# Tuning a nanobody against a TIM barrel protein

The target is a xylose isomerase-like TIM barrel domain-containing protein from Bacillota.

Target sequence: MKYSLCADIMFVAVGEKGPIWPDTDGIIEAMKLAKKNGLTGIEMFGLEGRDLERIAAASRELGIEIRACVSAGAALLGNPDKTEELVSLFEQSVPKAKQIGCSNLILNAEEYARNLSSDEVIKVMEDALKRLAVIAEKEDVTILVEPVTGGFFTSSKQAFGLIEKVGSKNVKLLYDIFHFQNIEGQITETIKKNLNLIGDIHGAGAPMRAELTVGELDYAFILNTVKELGYEGNFCLEFFTFENRDMKVEASCKVLPA

The binder is a nanobody (VHH) of 119 residues, with this starting sequence: EVQLVESGGGVVQPGGSLRLSCAASGFALGLNFNYWYRQAAGIERELIASIFPQDITNYVDSVKGRFTISRDNSENTMYLQMNSLRAEDTGLYYCATLRVIGGSFEEVWGQGTLVTVSS

The site is made mostly of loops. On one side, the target's V12 to W21 stretch offers the nonpolar side chains of V14, P19 and W21. On another, target F240 and F242 form an aromatic patch beside M208, R209 and A210. Target A74, A75 and the acidic pair E110 and E111 also line the site.

All structures here are models, and the effect of each mutation on binding is computed rather than measured. Residues are numbered sequentially along each chain, not by an antibody scheme. Each trial mutates the working design, the best nanobody so far, and is compared with it.

## Trial 1: Q54N

Binder Q54, in CDR2, rests against target M208, A210 and F242 and hydrogen bonds to the backbone of R209 and F240. Shortening it to asparagine is predicted to weaken binding greatly.

N54 keeps only the contact with F242. The amide group is the same, so the likely problem is reach: with one methylene fewer, it no longer meets the target backbone. Q54 stays.

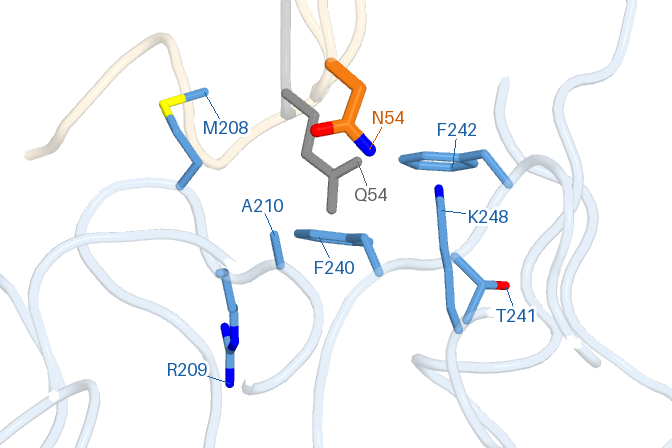
Q54N beside target M208, R209, A210, F240 and F242, with the old side chain in gray, the new one in orange and target residues in blue. Each close-up shows one of several predicted models, with close polar atoms joined by dashes; only those that persist from model to model count as bonds in the text.

## Trial 2: V100I

In CDR3, binder V100 touches target W21. With isoleucine in its place, the design ranks better.

I100 holds on to W21 and also reaches target F240. Nearby, binder I101 meets target A75, and the backbone of binder G103 gains a hydrogen bond to W21. The extra carbon probably fills space between the aromatic rings and helps settle the loop. V100I joins the working design.

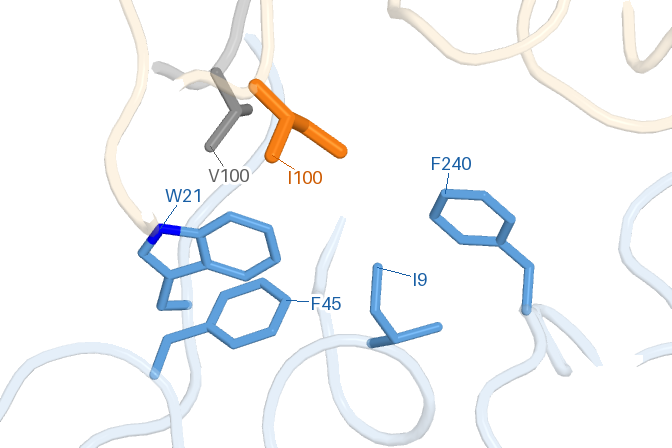
V100I with target I9, W21, F45 and F240.

## Trial 3: F52V

Binder F52, in CDR2, leans on target V14. Trading its ring for valine leaves predicted binding about the same.

V52 still touches V14 and adds target F242, suggesting that a small hydrophobic side chain is enough here. The working design keeps F52.

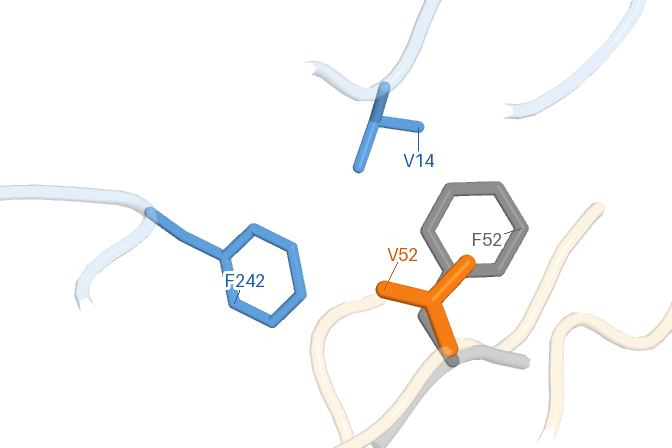
F52V with target V14 and F242.

## Trial 4: P53R and F105K

Binder P53, in CDR2, sits against target F240 and F242, while F105, in CDR3, covers target P19, I20 and W21. Giving both positions a positive charge produces a design that ranks far worse.

R53 trades F242 for M208, hydrogen bonding to its backbone, and K105 retains only W21. The nanobody shifts, and despite some new contacts elsewhere, binder Q54 loses its hold on target M208, R209 and A210. Long, charged side chains probably suit these nonpolar surfaces poorly, though the blame cannot be divided between them. Neither is kept.

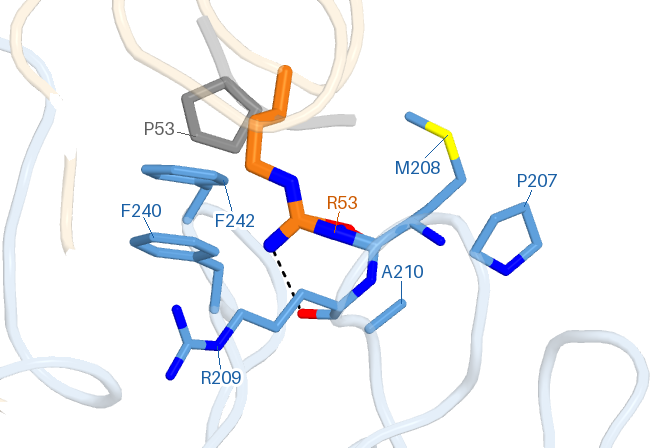
P53R with target M208, R209, A210, F240 and F242.

## Trial 5: Q54R and G102E

Arginine replaces binder Q54, which bonds to the backbone of target R209 and F240. Glutamate replaces G102 in CDR3, whose own backbone bonds to target E110. Together they are predicted to weaken binding.

R54 forms a salt bridge with target E211, but loses the R209 bond and approaches the positive charge of target K248. E102 gives up E110 for the backbone of target G73, A74 and A75. The new polar contacts apparently do not repay what is lost, and either mutation could be responsible. Both are dropped.

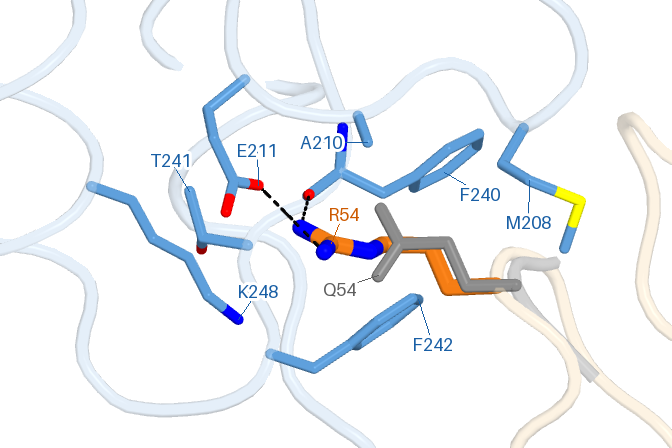
Q54R among target M208, A210, E211, F240, F242 and K248.

## Trial 6: Q54F and G103N

Here the hydrogen-bonding amide of binder Q54 gives way to an aromatic ring, and G103, the CDR3 glycine bonded to target W21, becomes asparagine. The pair ranks far worse.

F54 touches target M208, A210, F240 and F242, but its ring cannot replace glutamine's hydrogen bonds. N103 meets target F45 and V70, its backbone now bonds to E110, and the nanobody sits differently. The lost bonds at position 54 are a plausible cause, as with Q54N, although G103N may contribute. The working design is unchanged.

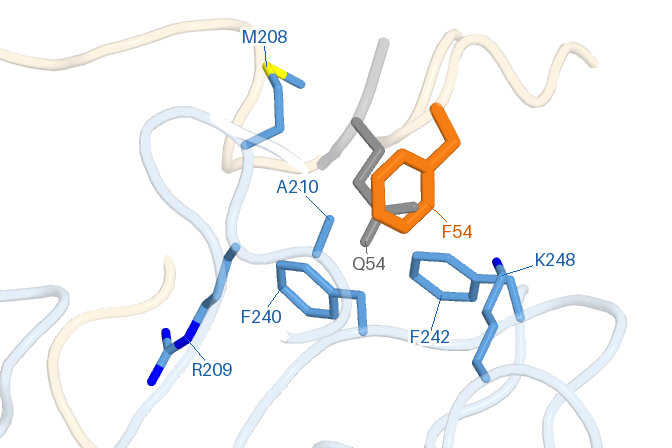
Q54F with target M208, R209, A210, F240 and F242.

## Trial 7: F52Q and P53F

These CDR2 neighbors face different parts of the target: F52 touches V14, and P53 touches F240 and F242. Changing them to glutamine and phenylalanine is predicted to weaken binding sharply.

Q52 keeps V14, while F53 contacts target R209 and F240 but leaves F242. The CDR3 contacts that arrived with V100I also disappear. A bulky ring may fit poorly where compact proline sat, but its effect is not separated from that of F52Q. Neither goes forward.

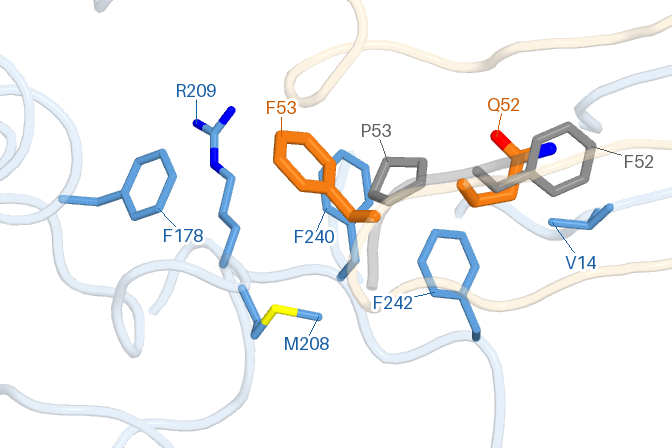
F52Q and P53F with target V14, R209, F240 and F242.

## Trial 8: F33M

Binder F33, in CDR1, spans the site from target P19 to F240 and F242. Methionine at this position ranks far worse.

M33 touches target V12, P19 and F242 but misses F240. In CDR3, binder G103 and F105 lose target W21, and I101 loses target A75. Hydrophobicity alone seems insufficient, and the broad, rigid ring may also support the neighboring loop. F33 remains.

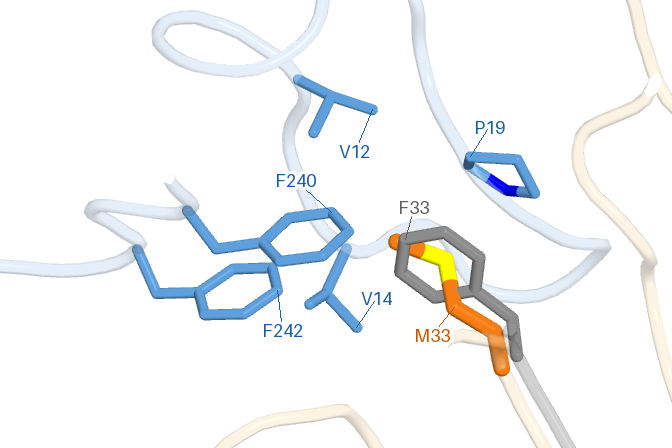
F33M with target V12, V14, P19, F240 and F242.

## Trial 9: G102L

Binder G102 meets target E110 through a backbone hydrogen bond. Adding a leucine side chain is predicted to weaken binding.

L102 finds target V70, A74 and A75, and binder R99 gains a salt bridge to E110. However, the backbone bond goes, and binder I101 comes away from A75 and E110. Glycine probably permits a close approach that larger residues disturb, which would also fit G102E. The glycine is retained.

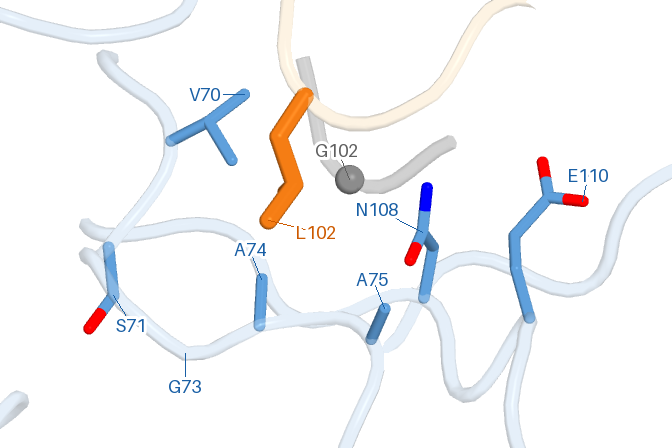
G102L near target V70, A74, A75 and E110.

## Trial 10: G26Q and F33V

Both mutations fall in CDR1, where the backbone of G26 bonds to target R114 and F33 bridges target P19, F240 and F242. The resulting design ranks worse.

Q26 still hydrogen bonds to R114, but V33 reaches only P19. Binder F52 picks up nearby contacts, while I100 loses target F240. Valine looks too short to span the site, though this trial does not isolate it. Both mutations are set aside.

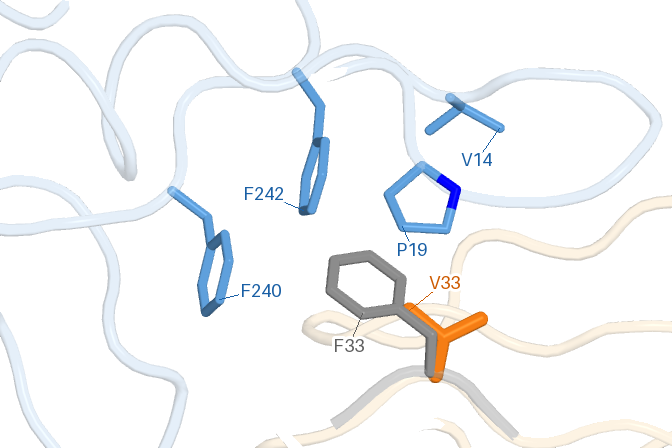
F33V with target V14, P19, F240 and F242.

## Trial 11: F52V and L98Y

Binder F52, against target V14, again becomes valine. This time L98, a CDR3 residue touching target P19, also becomes tyrosine. The combination is predicted to strengthen binding.

V52 contacts target V14 and F242. Y98 lies along target G18 and P19 and hydrogen bonds to the backbone of K17. Binder Y35 engages the same loop, touching P19 and bonding to the backbone of G15. A few contacts lapse, including binder I100 with target F240.

Since F52V alone made little difference, L98Y is the likely source of the gain, perhaps by seating this loop more fully against the nanobody. Both mutations enter the working design.

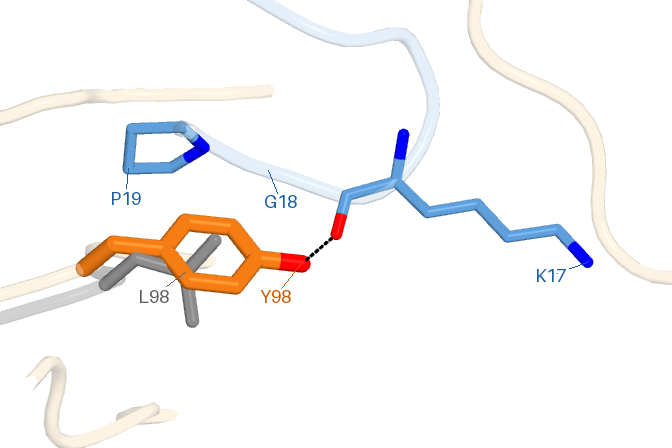
L98Y alongside target K17, G18 and P19.

## Trial 12: F33H

Binder F33 now touches target V12 as well as P19, F240 and F242. Histidine, a smaller and more polar ring, ranks worse here.

H33 keeps just P19 and F242. Binder I101 also loses target E111, and G103 loses its bond to target W21. A flat ring does not appear to be enough without phenylalanine's size and nonpolar character, so F33 stays.

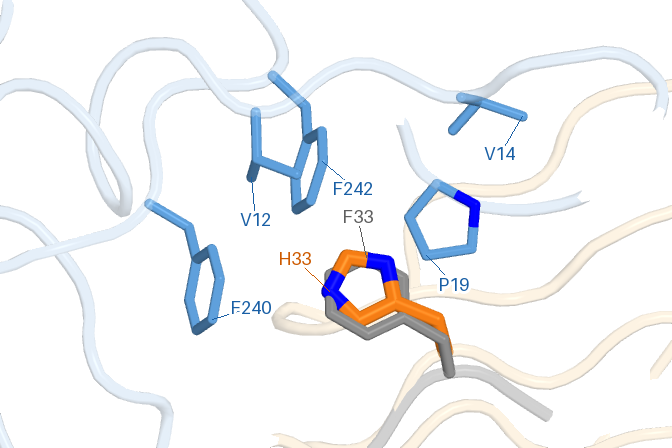
F33H among target V12, V14, P19, F240 and F242.

## Trial 13: F33H and P53Q

F33H is now paired with glutamine in place of binder P53, altering two residues that share target F240 and F242. This is predicted to weaken binding.

Both new side chains still touch those phenylalanines, and H33 keeps P19 but not V12, so the contacts explain little. Polar groups on a nonpolar patch may be the cost. Because F33H also ranks worse alone, the effect of P53Q is unclear. Neither is adopted.

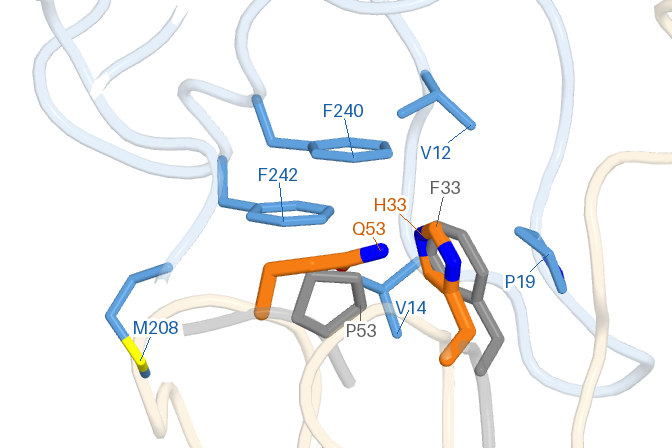
F33H and P53Q with target V12, P19, M208, F240 and F242.

## Trial 14: D55Y and G103E

Binder D55, in CDR2, only grazes target M208, and G103 bonds through its backbone to target W21. With tyrosine and glutamate in their places, the design ranks about the same.

Y55 settles against M208. E103 preserves the W21 bond and adds contacts with target F45, G46 and V70. Both positions seem to have room, but touching more surface brings no clear benefit, and the pair is not carried forward.

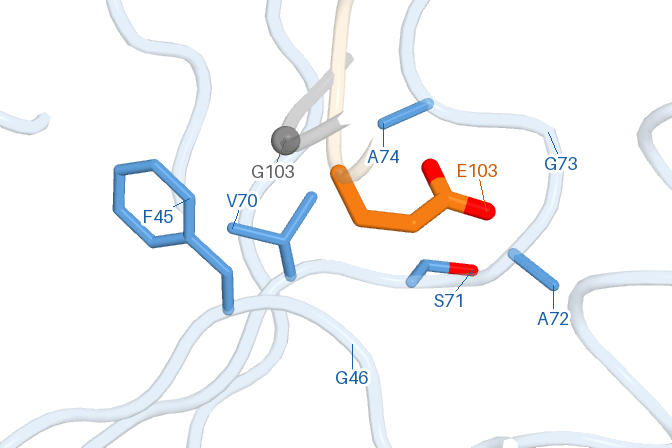
G103E near target F45, G46 and V70.

## Trial 15: I56V and I101V

Binder I56, in CDR2, touches target F242, and I101, in CDR3, lies against target E110 and E111. Trimming both to valine has little effect on predicted binding.

V56 keeps F242, while V101 keeps E110 and lets go of E111. The removed carbons probably contribute little. The working design retains both isoleucines.

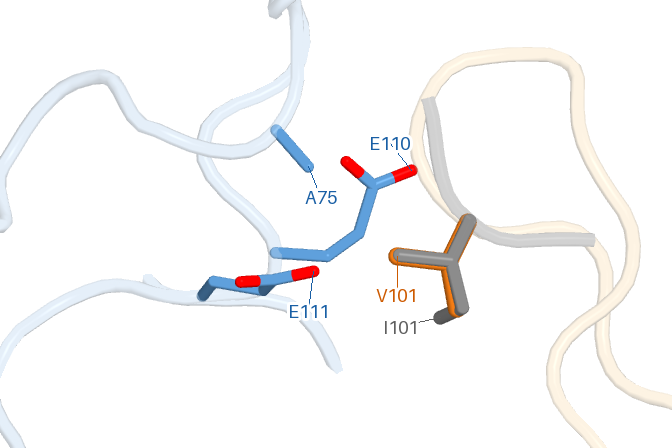
I101V with target A75, E110 and E111.

## Trial 16: F105Y

The ring of binder F105 contacts target V12, P19 and W21. Adding a hydroxyl to make tyrosine leaves the ranking essentially unchanged.

Y105 touches only P19, and the hydrogen bonds from binder Y98 and G103 are lost. Meanwhile, binder G26, F33 and Y35 gain contacts with target R114, V14 and E16, respectively. These changes may roughly cancel. F105 stays.

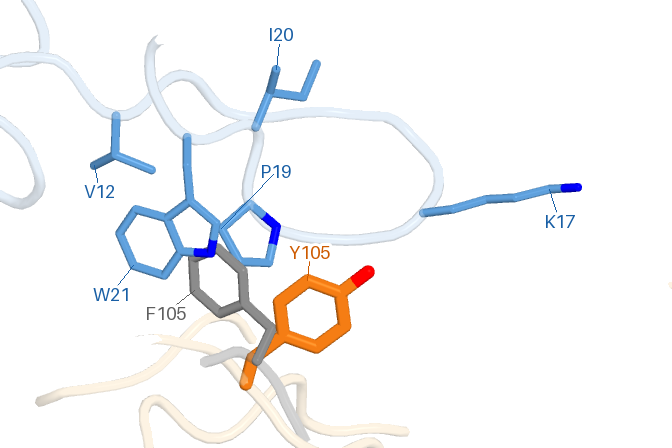
F105Y with target V12, K17, P19, I20 and W21.

## Trial 17: Y98T

Binder Y98 covers target G18 and P19 and bonds to the backbone of K17. Threonine, which carries a hydroxyl on a much shorter side chain, is predicted to weaken binding.

T98 touches only P19, and binder Y35 and Y37 lose their bonds to the backbone of target G15 and E16. Like leucine, threonine seems unable to support the whole loop. The K17 bond vanished in trial 16 without a net penalty, so tyrosine's broader coverage may matter more than that bond. Y98 is kept.

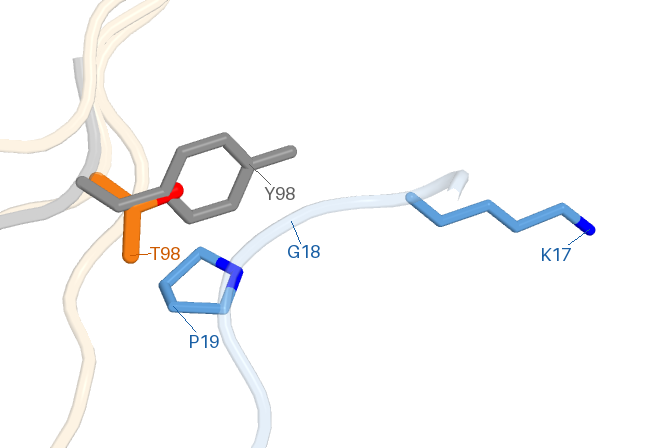
Y98T beside target K17, G18 and P19.

## The final design

The best design carries F52V, L98Y and V100I. It ranks far better than the start, and its interface is predicted with confidence.

Final sequence: EVQLVESGGGVVQPGGSLRLSCAASGFALGLNFNYWYRQAAGIERELIASIVPQDITNYVDSVKGRFTISRDNSENTMYLQMNSLRAEDTGLYYCATYRIIGGSFEEVWGQGTLVTVSS

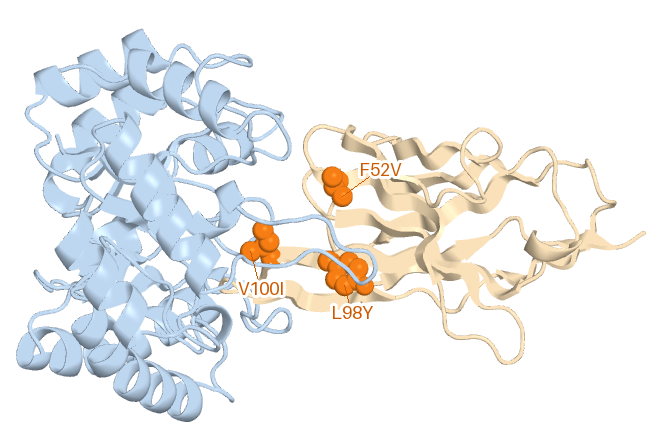
The final complex, with the target in pale blue, the binder in pale orange and the side chains changed by F52V, L98Y and V100I as orange spheres.

## What this target wants from a binder

The predictions favor a closely fitted nonpolar center. Phenylalanine at binder position 33 spans target V12, P19, F240 and F242, and isoleucine at 100 sits against target W21. Binder P53 and F105 complete this surface, although proline was only ever replaced alongside other mutations. Valine suffices at 52, and tyrosine is tolerated at 105.

Around that center, the models favor residues that meet the target's loops at the proper distance. Glutamine at 54 reaches the backbone of target R209 and F240. Tyrosine at 98, together with binder Y35 and Y37, holds the target's G15 to P19 stretch. Glycine at 102 lets the binder's backbone bond to target E110.

The predictions argue against shortening 54 or 98, adding bulk at 102, or putting a smaller, more flexible or more polar residue at 33. Positive charges at 53 and 105 together also fare badly. Extra contacts are not enough in themselves, especially when they displace existing hydrogen bonds or loosen the aromatic center.